Interviewer: What is the target, and where does the binder sit on it?

Designer: It is the bleomycin resistance protein from Actinomycetes. A helical minibinder of 90 residues lies across several of its strands and the neighbouring loops. The structures and binding effects discussed here all come from computation, and none is a measurement.

Interviewer: The target sequence is: MPKPQLFPSVIYRDFDTGAAFLAELGFVEVLVVRDESDPTRVEHSQFRWRDNGGLMAGSVRPDSEHAKESRVGTGGVYLVVDTDAEVDRVHARALAAGGTSIREPEDMDYGGRGSTVRDPEGNEWSIGSYPGE

The starting binder is: RSVLEEMIEKMDIAKEFFQDTRPIEEVKARIKRFMDNNSVNDKSANIRFLRGELKEFEKERDRSDLFSEEWNRYDALVAAHRQAIQRLQR

In silico complex, binder last:
Amino acid sequence: MPKPQLFPSVIYRDFDTGAAFLAELGFVEVLVVRDESDPTRVEHSQFRWRDNGGLMAGSVRPDSEHAKESRVGTGGVYLVVDTDAEVDRVHARALAAGGTSIREPEDMDYGGRGSTVRDPEGNEWSIGSYPGE
Amino acid sequence: RSVLEEMIEKMDIAKEFFQDTRPIEEVKARIKRFMDNNSVNDKSANIRFLRGELKEFEKERDRSDLFSEEWNRYDALVAAHRQAIQRLQR
């Protein structure tokens, strides 16, 4: 599989809830490195999106510029899925997993179908069947 | 499997995200050489080795551009070393 050349970073207060939401969107967990003194905290993780997308996530770290509290809820990207029907299914799964609809699934003027959900910690994820140019 | 062997396994998984795997391969080689010359049951020696490495990688991470590939490689190494030290201290 190709190595990712672009991977956003996402910071969670509650990593396990965040990771469960990512799984419902369609991310596949590859690696999780937990803090041993508090195993609810994750220092480093790697997720894949389909064949070539990557994501890194971790727990909030108050003394870290990249993981400080103000970075919670500031993440999210556009996620490509194969079909219009999958846009609706992902949106429904995201809501069932505790997400909030920001934009209901709809057909897009430029082609395909799109929706936007907010995860439990405020990251906004767009899901679309339009593959880009 | 020992703490250091598990650490190497995690590094093998983590490196697949990075274009340049040589820095991770070099760290793995250092850990393997340490294991060749030291008992896995000597917790004090293992912790001292890992703390020395951790300090180096924290410094290099902090000197790297935030979120660059180099930064992310060092951050993964920092996370792995911290976890290994914690396991040995239990």

Which residues face each other?

Designer: The binder's first helix and the following loop meet target residues Lys3, Pro4, Val30, Leu31, Gln46 and Met56. Its fourth helix runs past the target's His44, Glu43 and Val33 to the loop bearing Asp35 and Glu36. Each mutant is compared with the working design, meaning the best so far.

Interviewer: Take T21E, in the binder's second helix. What happens?

Designer: The modelled interface improves. Thr21 only grazes the target's Lys3, whereas the longer, negatively charged glutamate lies against it and forms a salt bridge. The binder's Lys15 and Glu16 also gain backbone hydrogen bonds to Lys3, and Glu16 a salt bridge, so the benefit probably extends beyond the new side chain. T21E enters the working design.

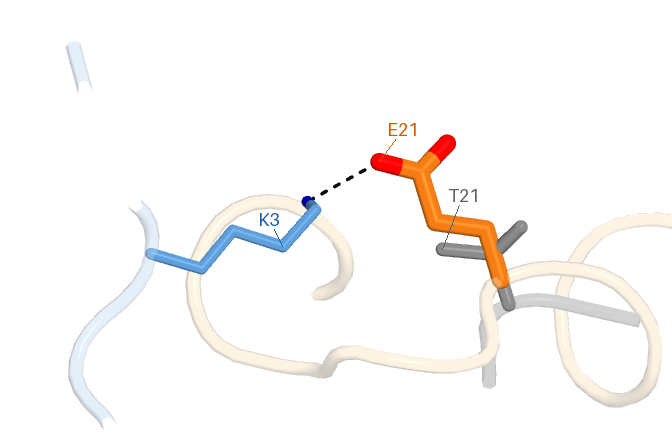
T21E beside target Lys3, with the old side chain in gray, the new one in orange and target residues in blue. The close-ups each come from a single predicted structure, whose polar contacts are dashed; the text counts only contacts that most of the models share.

Interviewer: What about Q19N, in the loop after the first helix?

Designer: Here the modelled interface deteriorates. Gln19 rests against the target's Lys3 and hydrogen bonds to the backbone of Pro4. Asparagine offers the same amide on a side chain one carbon shorter, and it makes only glancing contact, apparently lacking the reach. Gln19 stays.

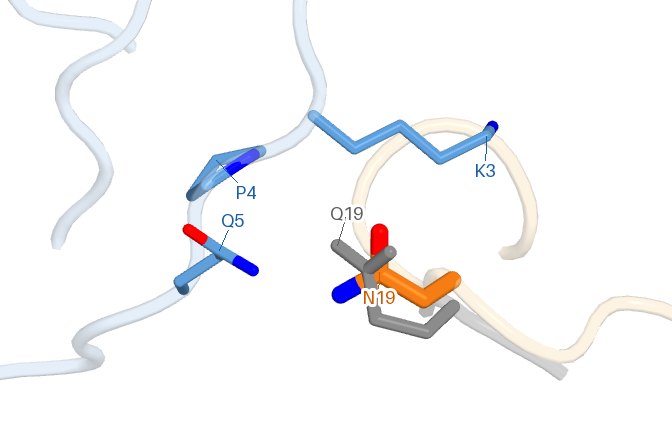
Q19N with target Lys3, Pro4 and Gln5.

Interviewer: And Q86H, in the fourth helix?

Designer: The modelled interface deteriorates sharply. Gln86 hydrogen bonds to the target's Asp35 and to the backbone of Glu36, which a stiffer ring may be unable to match. The mutant cannot be placed reliably, so that explanation rests on the old contacts alone.

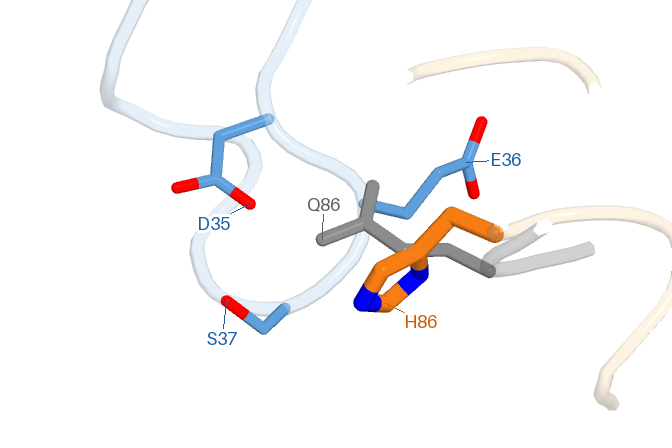
Q86H with target Asp35, Glu36 and Ser37.

Interviewer: How does A14S fare, in the first helix?

Designer: It makes the modelled interface deteriorate. Serine keeps alanine's backbone hydrogen bond to the target's Gln46 and even adds a side-chain bond. Elsewhere some contacts appear, while the binder's Phe18 and Asn72 lose touch with target Phe7. The cause is unclear, but an extra hydrogen bond does not guarantee a gain. Ala14 remains.

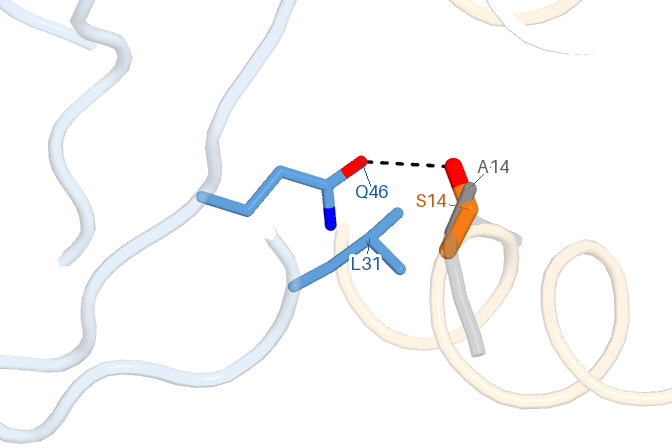
A14S with target Leu31 and Gln46.

Interviewer: What does E16L do, in the same helix?

Designer: A large deterioration of the modelled interface follows. Glu16 holds the target's Lys3 through a backbone hydrogen bond and a salt bridge. Leucine has no charge to offer the lysine, which may contribute, though the prediction gives no dependable arrangement to inspect.

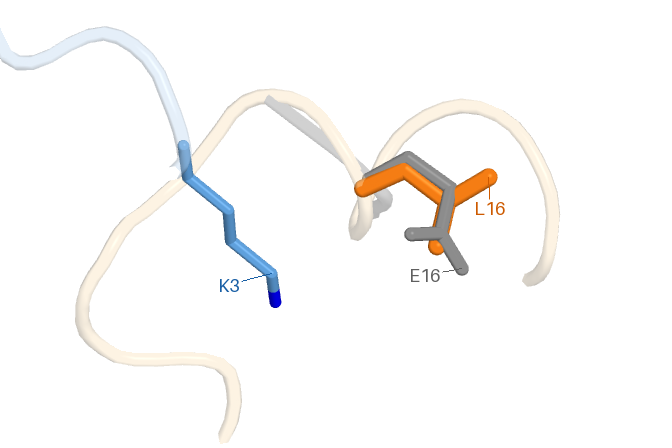
E16L with target Lys3.

Interviewer: And K15D, next door?

Designer: The modelled interface again deteriorates badly. Lys15 bonds to the target's Lys3 through its backbone, which aspartate also has, so that contact doesn't explain it. Aspartate is a poor helix former and might disturb the local shape, but the mutant's position is too uncertain to tell.

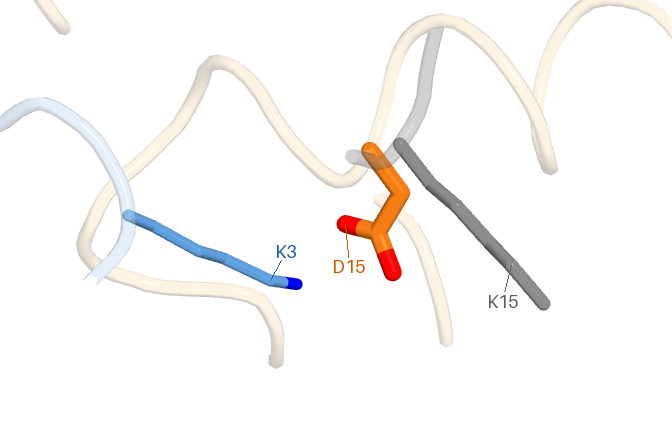
K15D with target Lys3.

Interviewer: Near the end of the fourth helix, what comes of R87K?

Designer: The modelled interface is essentially unchanged. Arg87 lies along the target's Glu36 and forms a salt bridge with it. Lysine keeps the packing without the bridge, amid small shifts elsewhere. Another long, positive side chain seems adequate beside this acidic loop, but the working design keeps arginine.

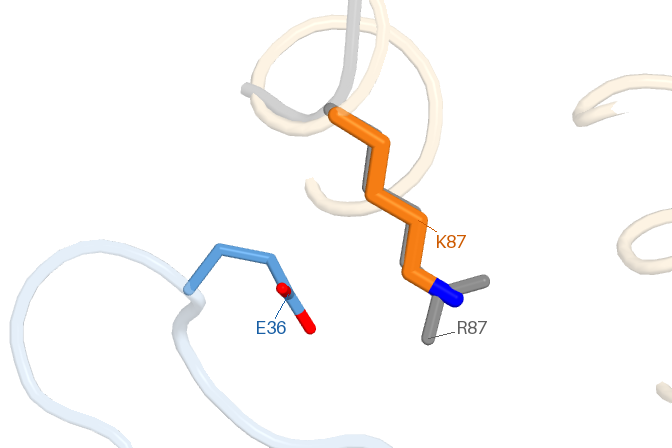
R87K with target Glu36.

Interviewer: What about F17H, back in the first helix?

Designer: That substitution makes the modelled interface deteriorate greatly. Phe17 nestles among the target's Pro4, Gln46, Phe47, Arg48, Gly54 and Met56. No trustworthy binding arrangement emerges with histidine. Its ring is polar, and burying those nitrogens without suitable partners is probably costly.

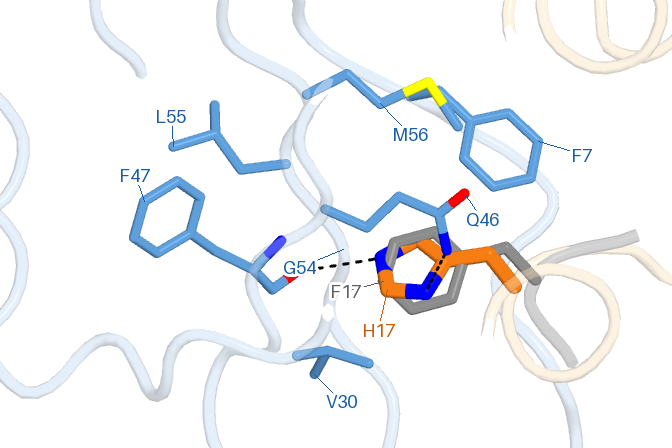
F17H with target Phe7, Val30, Gln46, Phe47, Gly54, Leu55 and Met56.

Interviewer: Returning to position 16, how does E16Y do?

Designer: The modelled interface deteriorates severely, and the binder's placement becomes uncertain. Tyrosine can hydrogen bond, but like leucine it cannot replace the salt bridge to target Lys3. Both results suggest that a bulky, uncharged residue suits this spot poorly.

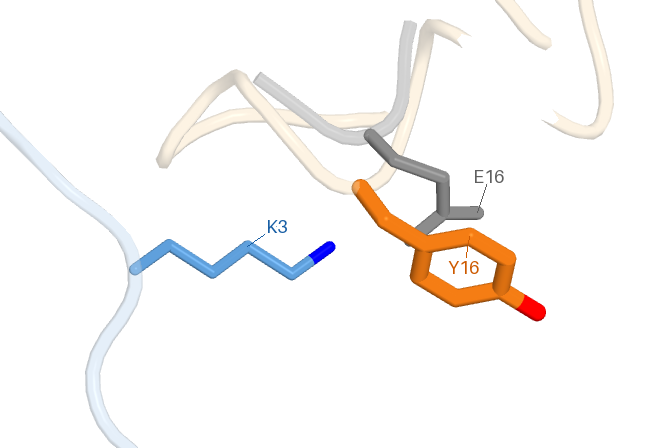
E16Y with target Lys3.

Interviewer: And F18L, at the start of the loop?

Designer: This brings a steep deterioration in the modelled interface. Phe18 sits against the target's Phe7 and Met56 while its backbone bonds to Lys3. Leucine is also hydrophobic, so the size or flat face of the ring may be what matters, although there is no reliable model of the mutant complex to confirm it.

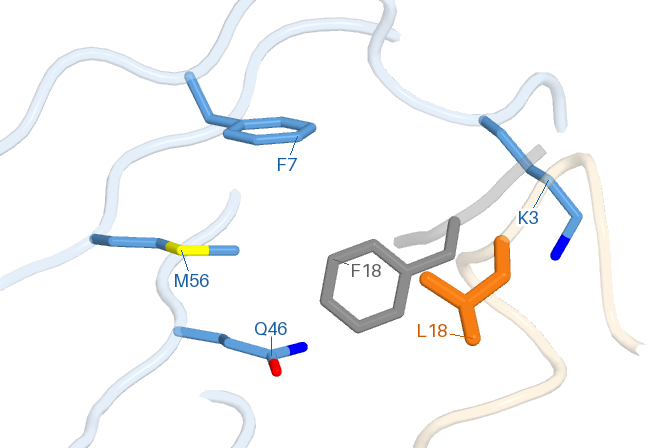
F18L, laid onto the earlier design's pose, with target Lys3, Phe7, Gln46 and Met56.

Interviewer: What happens at position 87 with R87N?

Designer: The modelled interface deteriorates heavily, leaving no clear binding position. Asparagine is short and neutral, so it presumably cannot cover the target's Glu36 as arginine and lysine do. Since lysine manages without a salt bridge, length, positive charge or helix preference may count for more than that bond.

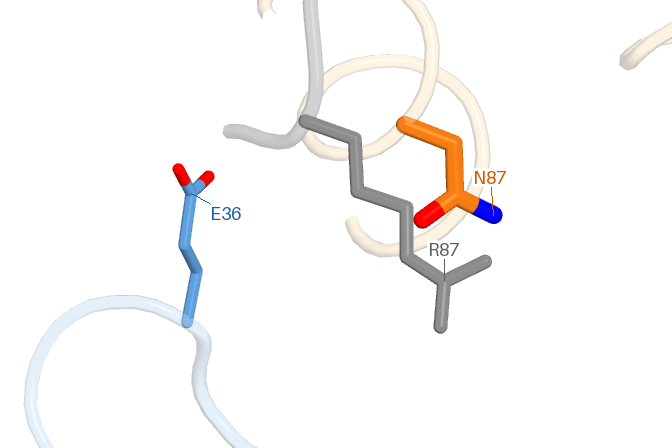
R87N with target Glu36.

Interviewer: How about K10F, in the first helix?

Designer: With it, the modelled interface deteriorates. Lys10 leans on the target's Leu31, and phenylalanine reaches both Leu31 and Val33. However, the binder's Ile13 loses target Val30, Phe67 loses His66, and Ala79 loses Glu43, although binder Arg82 gains a salt bridge. The ring may nudge the binder out of its fit. Lys10 is retained.

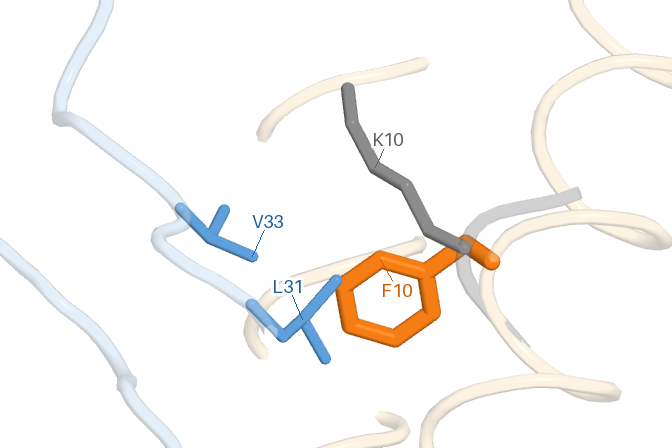
K10F with target Leu31 and Val33.

Interviewer: What does F17M give?

Designer: The modelled interface improves. Methionine keeps contact with the target's Pro4, Gln46, Gly54 and Met56, and picks up Phe7 while giving up Phe47 and Arg48. Binder Gln19 gains a hydrogen bond to the Lys3 backbone, Asp75 one to His44, and Arg82 a salt bridge to Glu43. Unlike histidine, methionine is nonpolar, and its flexibility may let the binder settle better. F17M joins T21E in the working design.

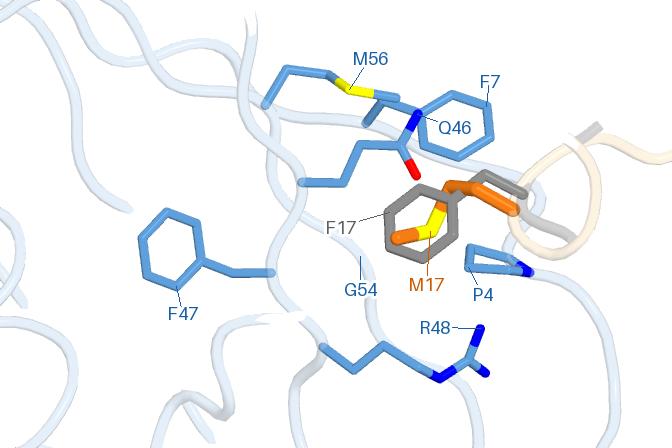
F17M with target Pro4, Phe7, Gln46, Phe47, Arg48, Gly54 and Met56.

Interviewer: With Met17 in place, what does Q86H do?

Designer: The modelled interface deteriorates, though less drastically than before. This time the contacts can be read: histidine still touches the target's Glu36, but the hydrogen bonds to Asp35 and the Glu36 backbone are gone. That supports the idea that glutamine's amide fits this loop, and Gln86 stays.

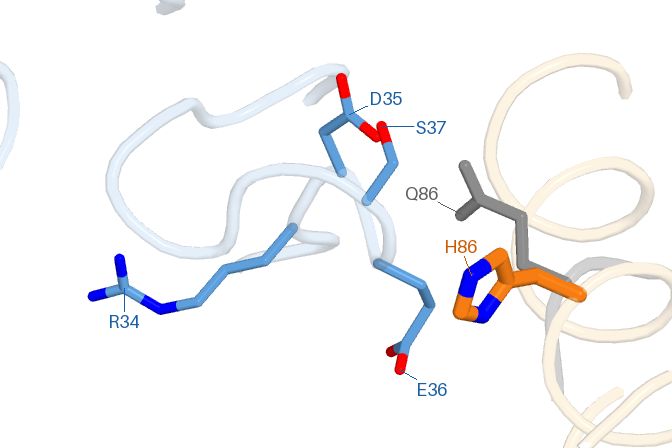
Q86H with target Arg34, Asp35, Glu36 and Ser37.

Interviewer: And L66Y, in the loop before the fourth helix?

Designer: It leaves the modelled interface about where it was. Tyrosine, like leucine, rests on the target's His66, and it adds a hydrogen bond to that residue's backbone. Meanwhile the binder's Phe67 loses contact with target His66 and Arg71, so gain and loss may cancel. Leu66 is kept.

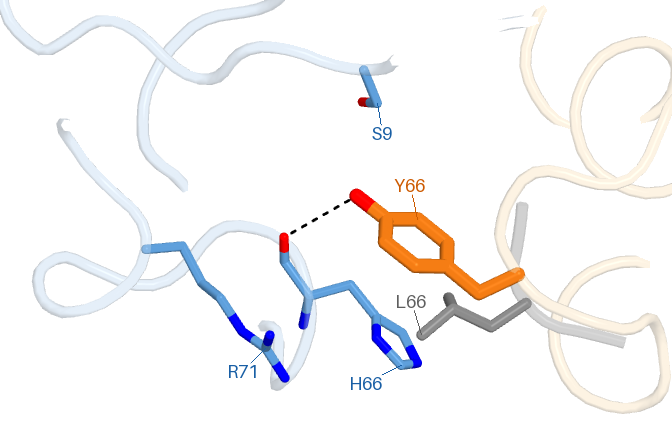
L66Y with target Ser9, His66 and Arg71.

Interviewer: What is the result of K15Q?

Designer: There is little change in the modelled interface. In the current working design Lys15 only brushes the target's Lys3, as does glutamine. Position 15 evidently needs no positive charge, and glutamine suits a helix better than aspartate does. The binder's Glu16 loses its salt bridge to Lys3 without evident cost, so that bridge alone may not explain the results at position 16. Lys15 stays.

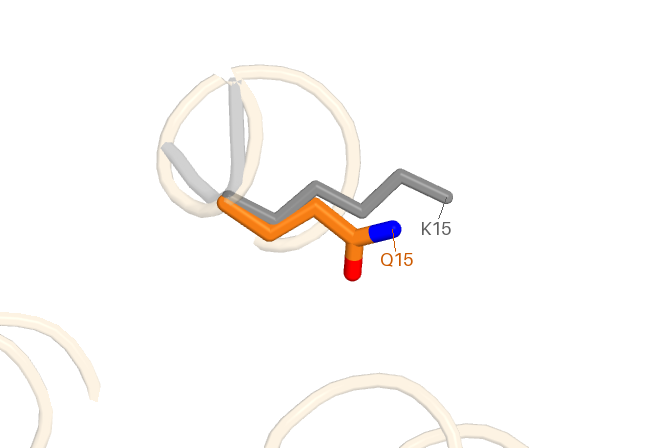
K15Q, with no target residue close enough to be drawn.

Interviewer: What about A80I, in the fourth helix?

Designer: The modelled interface improves. Alanine and isoleucine both make only faint contact with the target's Val33, so the contacts don't account for the gain. A larger hydrophobic side chain might fill space near the valine or steady the binder, but that is conjecture. A80I is carried forward.

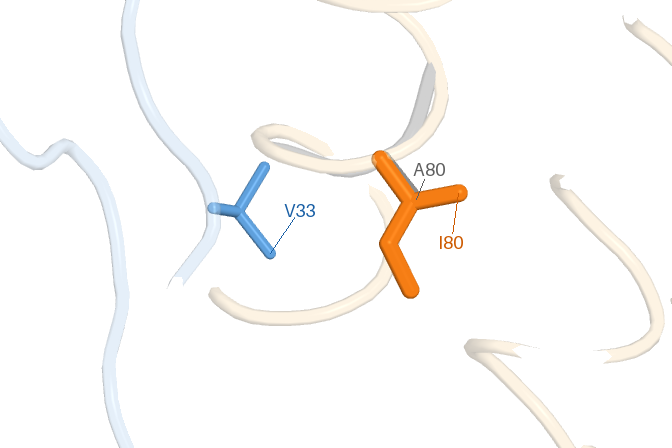
A80I with target Val33.

Interviewer: Which design is best overall?

Designer: The one combining T21E, F17M and A80I. Its modelled interface improves greatly on the starting one and is predicted with confidence, though whether it really binds is unknown.

Its sequence is: RSVLEEMIEKMDIAKEMFQDERPIEEVKARIKRFMDNNSVNDKSANIRFLRGELKEFEKERDRSDLFSEEWNRYDALVAIHRQAIQRLQR

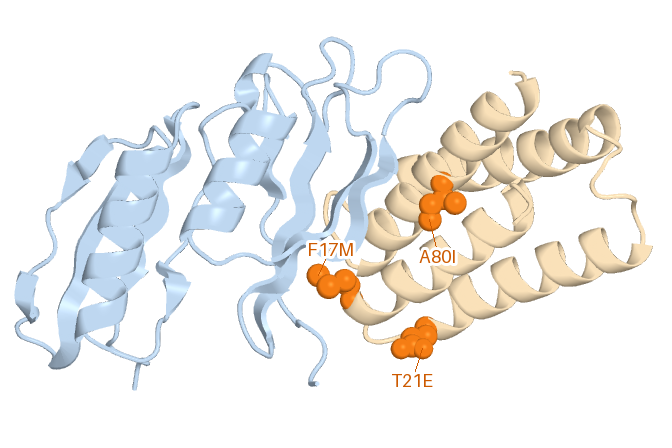
The whole final complex, with the target in pale blue, the binder in pale orange and side chains that differ from the start as orange spheres.

Interviewer: So what does this target want from a binder?

Designer: Around the target's Lys3 and Pro4, the predictions favor glutamates at binder positions 16 and 21, with glutamine at 19 to reach the backbone. Against target Phe7 and Met56 they favor a nonpolar pair: flexible methionine at 17 and aromatic phenylalanine at 18. At the acidic Asp35 and Glu36 loop, they favor glutamine at 86 and a long, positive side chain at 87. Isoleucine is preferred to alanine at 80, for uncertain reasons.

They disfavor histidine at 17 or 86, shorter side chains at 18, 19 or 87, bulky uncharged residues at 16, and aspartate at 15. Serine at 14 and phenylalanine at 10 are also best avoided: each adds a local contact, yet the predicted fit as a whole suffers.